# Design review: a helical minibinder against a Streptosporangiales terpene synthase

A tryptophan on a loop marked one end of this largely helical site on a terpene synthase from Streptosporangiales. The starting design, a 69-residue minibinder, laid two helices across the site.

Target sequence: MSRSPPRWRRTPGRREPARTGSGSPAATSDGEPGEAYALGRTCALAAECGRDLRRCAQMYGVLFPPAAFDAALYNTLTLGTAFSAPWATADRLKVVNRASLWVLAVDRLVDHTATTREQVNRLTRECLSVAEGAVPRSAVTRFLADLRDERATVKEFDGLRWLWRDQLTRMLAGMAQAWVWRDTHAGPTLDRYLDNADSRGSCFVDLSHWIYTGDDWTKAHLNNYAPSAGMHSAICICSVTWRRIGET

Starting binder: MTEFERLKEELKELMDEYFAEMAEYEKEIRSSSDDDEKEEIKAEAQEYTLQFLLELHRLTLKIEEVKKR

The predicted pose of the binder on its target:
């Protein structure tokens, strides 16, 4: 069970917090608020995002049983989103948080609920069909259709629909591959596991966010999209892992 | 390699390390038959996740600063 500590936990000089330091409660005397104020604002942003996300989950309640989607999961997702984009408004972040919540629902259907490969394949086909415009016939596809329709209000979406669909396909394929590995008990090597992770093979969550917000997405799409996972996809994947641990 | 490209590689490395560690936590939880032990492992994983989110935050600020150039 020997594990090397992550290199970011081994940062020199952070071994012990100051226990009896001269930390003043009021570190700054005037002018711009200090770091504590900025962190507090970011926490308030996360809380506002959490209220919206809980309301969203209630709209599709069959997908989000409280035992599997508890407060820790919602907090982890919304804190991650807010701390990765503290300059954003809650209205802007709800788009990415809701896309992430949908991904969590799909992951649970594959990871926890599906008992046959045909169930996984059918879920995949239904989701991709809806992404192409089909009428949804289930709670999970109705949620996806709502995500689709949100992006369709942006005039650039017609030109980006193929990429949005491609990234969705990659994500669903990764989930299906993970199901096969679990079902056959033939666990992947670390390299294969990492290659299958949503963050490298799919930027679905980040693309969903960028299409809707228009946050310099043209530049990010053309120059920076393909080589790496975006920050929001990373946060969504963190939340997937946390949900899986919670239901173990 | 540009500073922006290096920061994106740093992000990939940070994510890869997190996923590997969380996979190990999941294995430990699944192999435990003791509920108290499971809760201790989950608490450790939660603390690790909070530290990861702080590092992700710091990296996000660096990436955003470089994008403004």
């Amino acid at each position: 069970m020997s594990r090397s500590p992550p290199r970011w936990r081994r940062t020199p000089g952070r071994r012990e917090p100051a226990r009896t330091g001269s930390g003043s409660p009021a570190a700054t005397s005037d002018g711009e608020p200090g770091e504590a104020y900025a962190l507090g604002r970011t926490c308030a942003l996360a809380a506002e995002c959490g209220r919206d996300l809980r309301r969203c989950a209630q709209m599709y309640g069959v997908l989000f049983p409280p035992a599997a989607f508890d407060a820790a999961l919602y907090n982890t997702l919304t804190l991650g989103t807010a701390f990765s984009a503290p300059w954003a408004t809650a209205d802007r972040l709800k788009v990415v948080n809701r896309a992430s919540l949908w991904v969590l629902a799909v992951d649970r259907l594959v990871d926890h609920t599906a008992t046959t490969r045909e169930q996984v394949n059918r879920l995949t086909r239904e989701c991709l069909s809806v992404a192409e415009g089909a009428v949804p016939r289930s709670a999970v596809t109705r949620f996806l259709a709502d995500l689709r329709d949100e992006r369709a209000t942006v005039k650039e979406f017609d030109g980006l629909r193929w990429l949005w669909r491609d990234q969705l396909t990659r994500m669903l394929a990764g989930m299906a591959q993970a199901w096969v590995w679990r079902d056959t008990h033939a666990g992947p090597t670390l390299d294969r596991y990492l290659d299958n992770a949503d963050s490298r093979g799919s930027c679905f969550v980040d693309l969903s966010h960028w299409i809707y917000t228009g946050d310099d997405w043209t530049k990010a799409h053309l120059n920076n999209y393909a080589p790496s996972a975006g920050m929001h996809s990373a946060i969504c994947i963190c939340s997937v892992t946390w949900r899986r641990i919670g239901e173990t | 390699m540009t500073e922006f490209e290096r920061l994106k590689e740093e992000l990939k490395e940070l994510m890869d390390e997190y996923f590997a560690e969380m996979a190990e936590y999941e294995k430990e939880i699944r192999s435990s038959s003791d509920d108290d032990e499971k809760e201790e492992i989950k608490a450790e994983a939660q603390e690790y996740t909070l530290q990861f989110l702080l590092e992700l935050h710091r990296l996000t600020l660096k990436i955003e600063e470089v994008k403004k150039r």

All structures here were predicted, and each outcome was computed from the modelled interface rather than measured. Every mutant was built on, and compared with, the current lead, meaning the best design up to that point.

## K12D and H57W

Binder K12, in helix 1, had no consistent partner. H57, in helix 2, lay against target F83 and P86 and hydrogen-bonded to the F83 backbone. With both mutated, predicted affinity decreased. The mutant could not be placed reliably. Tryptophan may have been too bulky at 57, but the charge reversal at 12 could also have been responsible.

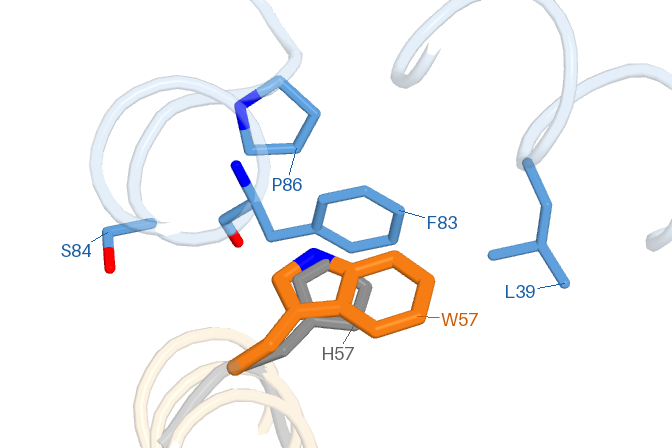
H57W overlaid on the earlier pose near target L39, F83, S84 and P86, with the old side chain gray, the new one orange and target residues blue. Each close-up shows one of several predicted models, with close polar atoms joined by dashes; the text goes by what most predictions agree on, which may be fewer bonds.

## L11W

L11, in the binder's first helix, rested on target M231. Tryptophan left predicted affinity about the same and was not kept. The ring met target A229 and A234, and the pose shifted. Binder K12 gained a salt bridge to target D198 and binder E26 reached target I245, but binder D16 also approached the like-charged D198, and helix 2 lost contacts with target R9 and W87. Gains and losses probably cancelled.

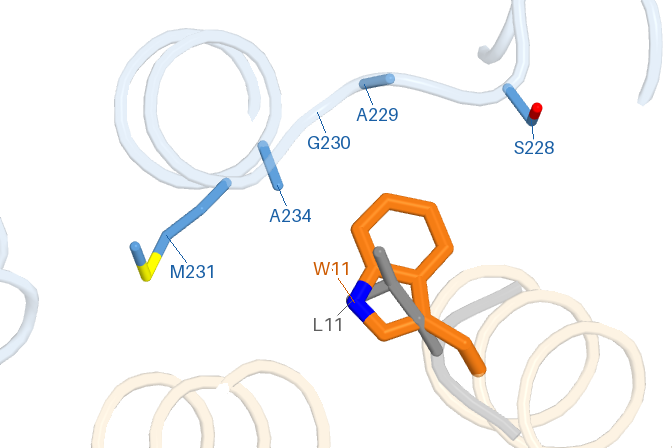
L11W beside target A229, M231 and A234.

## R58Y

Binder R58, in helix 2, made no lasting contact with the target. The tyrosine mutant was less likely to bind, by the model. Its placement was uncertain, and the contacts did not explain the loss.

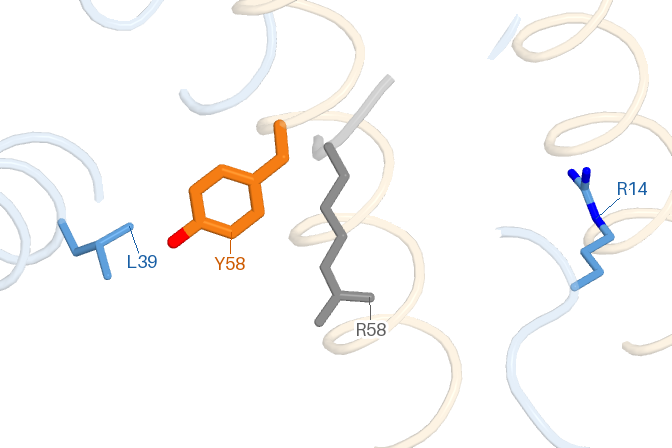
R58Y with target R14 and L39.

## L14V

In helix 1, binder L14 touched target W8. Shortening it to valine left the modelled interface about as good as before, and the current lead stood. V14 had no regular partner, suggesting that the contact had contributed little.

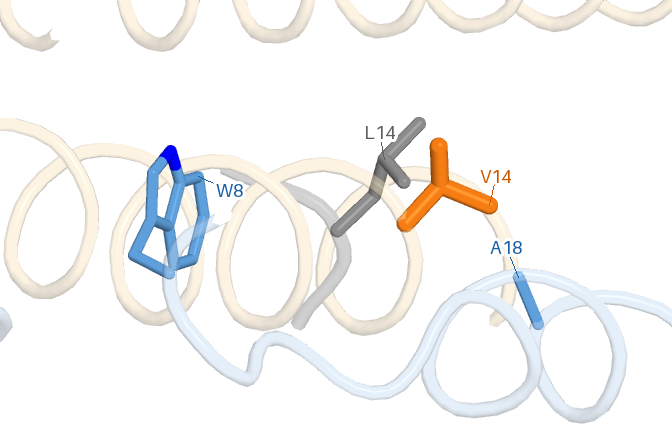
L14V with target W8 and A18.

## L11A

This mutation trimmed the binder leucine on target M231 to a methyl side chain. It was expected to hurt, and no dependable pose emerged. Since tryptophan had been tolerated, the position probably needed more nonpolar surface than alanine offered.

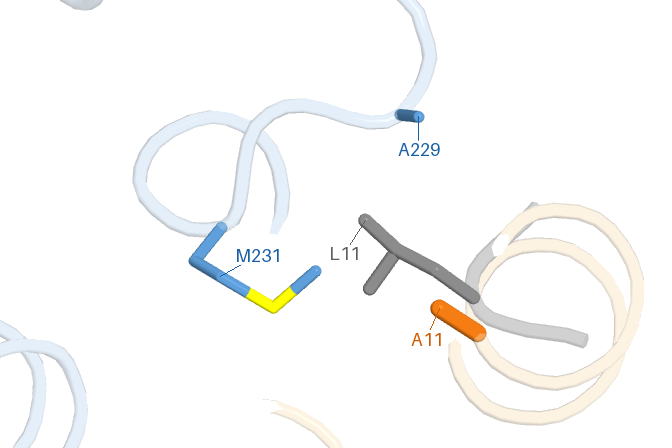
L11A near target A229 and M231.

## E64L

Binder E64, late in helix 2, lay against the target's loop tryptophan, W87. With leucine there, the modelled interface deteriorated, and the binder's position became unclear. Although leucine often suits an aromatic neighbour, this spot may have preferred a side chain with a charged tip that could face water.

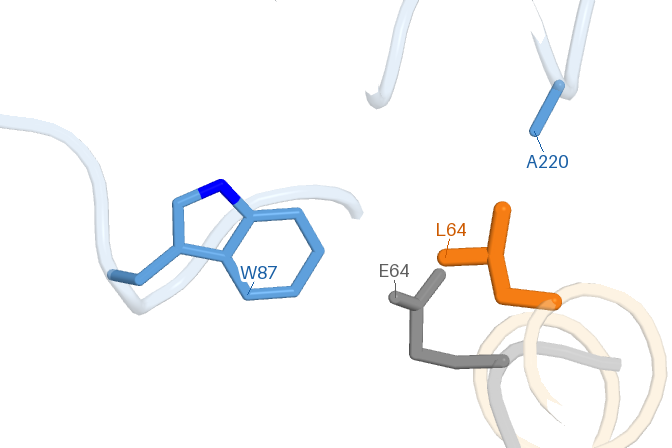
E64L with target W87 and A220.

## A23K and E64R

Binder A23, in helix 1, touched target Y193, while binder E64 sat on target W87. Predicted affinity increased with the two mutations, and this mutant became the current lead. R64 stayed on W87, K23 came near the like-charged target R244, and binder A45 gained contact with target W242. Arginine can lay its positive end over an aromatic ring, a plausible source of the gain, though this mutant could not separate the two mutations.

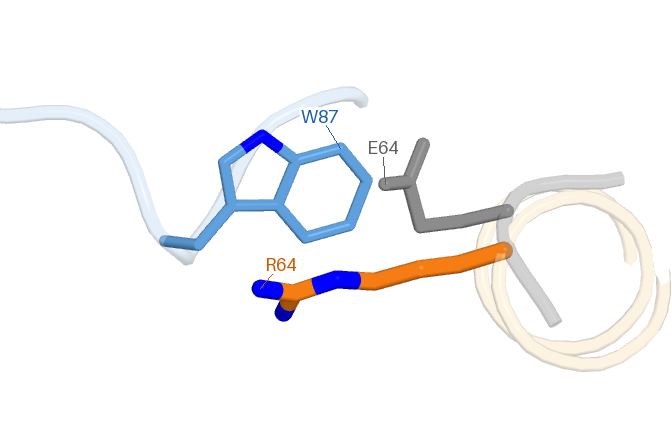
E64R beside target W87.

## F19M

In the current lead, F19 of binder helix 1 contacted target Y193, L194 and I237. The methionine mutant was about as likely to bind, by the model, and was set aside. M19 retained only I237, so a flexible nonpolar chain seemed an adequate substitute for the ring.

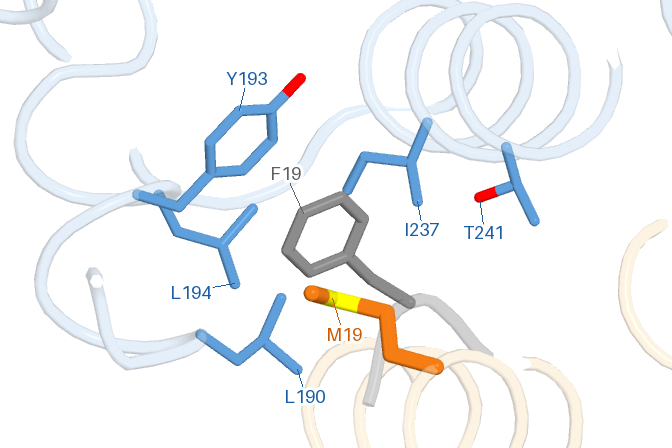
F19M among target L190, Y193, L194, I237 and T241.

## T49Q

Binder T49, in helix 2, hydrogen-bonded to target W242 in the current lead. Glutamine caused a large decrease in predicted affinity, leaving no trustworthy pose. It can form hydrogen bonds too, but its longer chain may not have fitted where the compact threonine did.

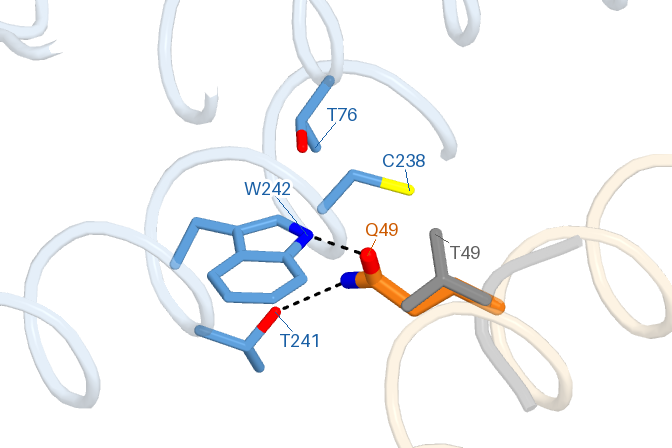
T49Q with target T76, C238, T241 and W242.

## L11F and Q46E

Binder L11 touched target G230 and M231, and binder Q46, in helix 2, leaned on target W242. Together the mutations were expected to hurt, and the model settled on no clear arrangement. Size alone was an unlikely cause at 11, given the tolerance for tryptophan. The shape of phenylalanine or the new negative charge beside W242 could have been at fault.

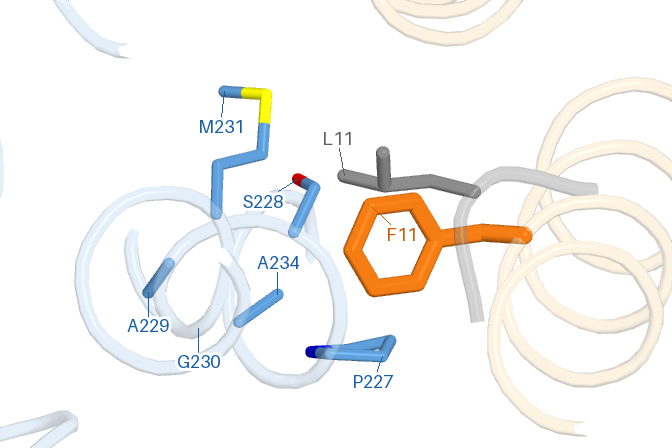
L11F near target A229, G230, M231 and A234.

## F4L and M15E

Both positions lay in binder helix 1, where F4 had no stable target contact and M15 rested on target A234. The modelled interface deteriorated sharply, and the mutant could not be positioned with confidence. The likelier cause was the cost of forcing a charge into a nonpolar contact, although F4L was never tested separately.

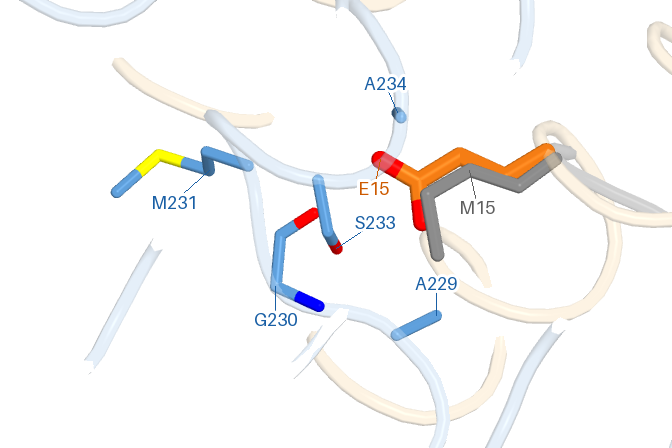
M15E overlaid on the earlier pose, near target M231, S233 and A234.

## H57R

Binder H57 still lay against target F83 and P86, hydrogen-bonded to the F83 backbone. With arginine, predicted affinity increased greatly, and the mutation joined A23K and E64R in the current lead.

R57 kept the packing against F83 and P86 and extended it to target L39 and T42. It exchanged the old hydrogen bond for bonds to T42 and the backbone of target A38. Elsewhere, binder E26, L53 and L54 gained contacts with target R244, F83 and L39, respectively. Arginine's slender stem probably suited the nonpolar surface while carrying hydrogen-bond donors to another target helix, which the rigid tryptophan tried earlier may have been unable to do.

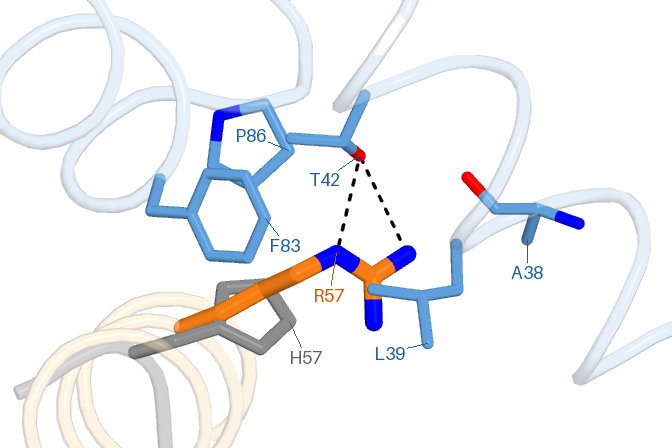
H57R with target A38, L39, T42, F83 and P86.

## R64E

This mutation returned binder R64, on target W87, to the original glutamate. The mutant was less likely to bind, by the model, so arginine stayed. E64 still touched W87, which pointed to the chemistry of the contact: an electron-rich ring face favors a cation over a carboxylate. The reversal showed that R64 mattered in its own right, while leaving the value of K23 unknown.

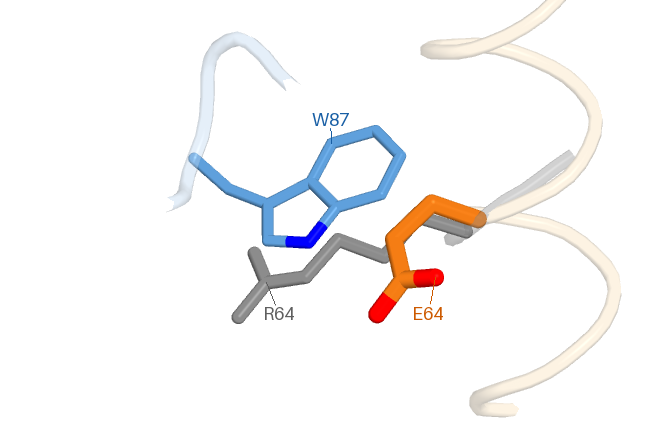
R64E beside target W87.

## I29V

Binder I29, near the end of helix 1, contacted target I245 in the current lead. The modelled interface improved with valine, and the mutation was carried forward. V29 rested on target T248 instead. The smaller branched side chain may have let the helix end sit more comfortably, though the change of partner alone did not explain the gain.

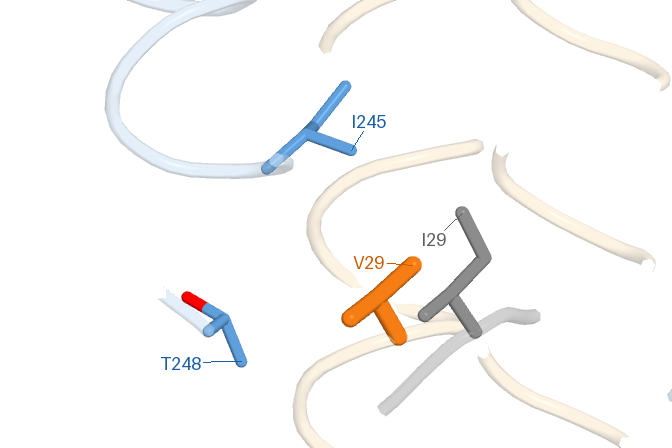
I29V with target I245 and T248.

## E21Q and Q51A

Neither binder E21, in helix 1, nor Q51, in helix 2, had a persistent target contact in the current lead. Predicted affinity was essentially unchanged, and the pair was not adopted. A51 touched target W8 and R9, and binder F19 reached target A197, while binder K23 approached the like-charged target R200. The added packing may have been unimportant, or offset by repulsion.

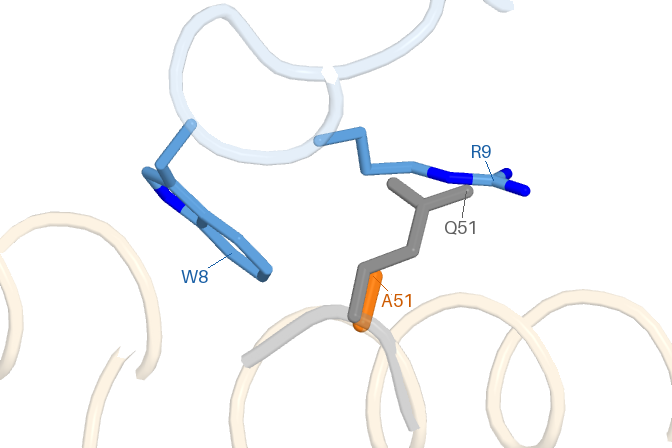
Q51A with target W8 and R9.

## The final design: A23K, I29V, H57R and E64R

The best design carried these four mutations. By the model, it was far more likely to bind than the starting design, and its interface was predicted with confidence.

Final binder: MTEFERLKEELKELMDEYFAEMKEYEKEVRSSSDDDEKEEIKAEAQEYTLQFLLELRRLTLKIREVKKR

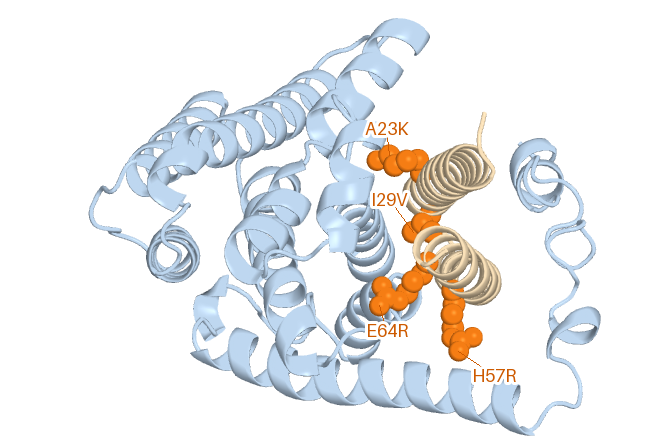
The whole final complex, with the target pale blue, the binder pale orange and side chains that differ from the start as orange spheres.

## What the predictions favored

The clearest preferences were for arginine at two positions in binder helix 2. R57 reached across target F83 and P86 to hydrogen-bond with target A38 and T42. R64 lay on target W87, where glutamate and leucine were less favorable. Around them, binder L53, L54, L56, T60, L61 and I63 covered a largely nonpolar target surface including L39, L79, F83, W87 and W217, although these binder positions were never varied.

Along helix 1, the predictions favored nonpolar side chains against the target stretch from M231 to W242, supplied by binder L11, M15, Y18, F19 and M22. Position 11 accepted leucine or tryptophan, position 19 accepted phenylalanine or methionine, and position 29 did better with valine than isoleucine. Gaining or losing contact with target W8 made little difference.

The predictions argued against alanine at binder position 11, tyrosine at 58 and especially glutamine in place of the small, polar T49. Glutamate at 15 or 46, phenylalanine at 11 and tryptophan at 57 also looked worth avoiding, with less certainty because each came with a second mutation.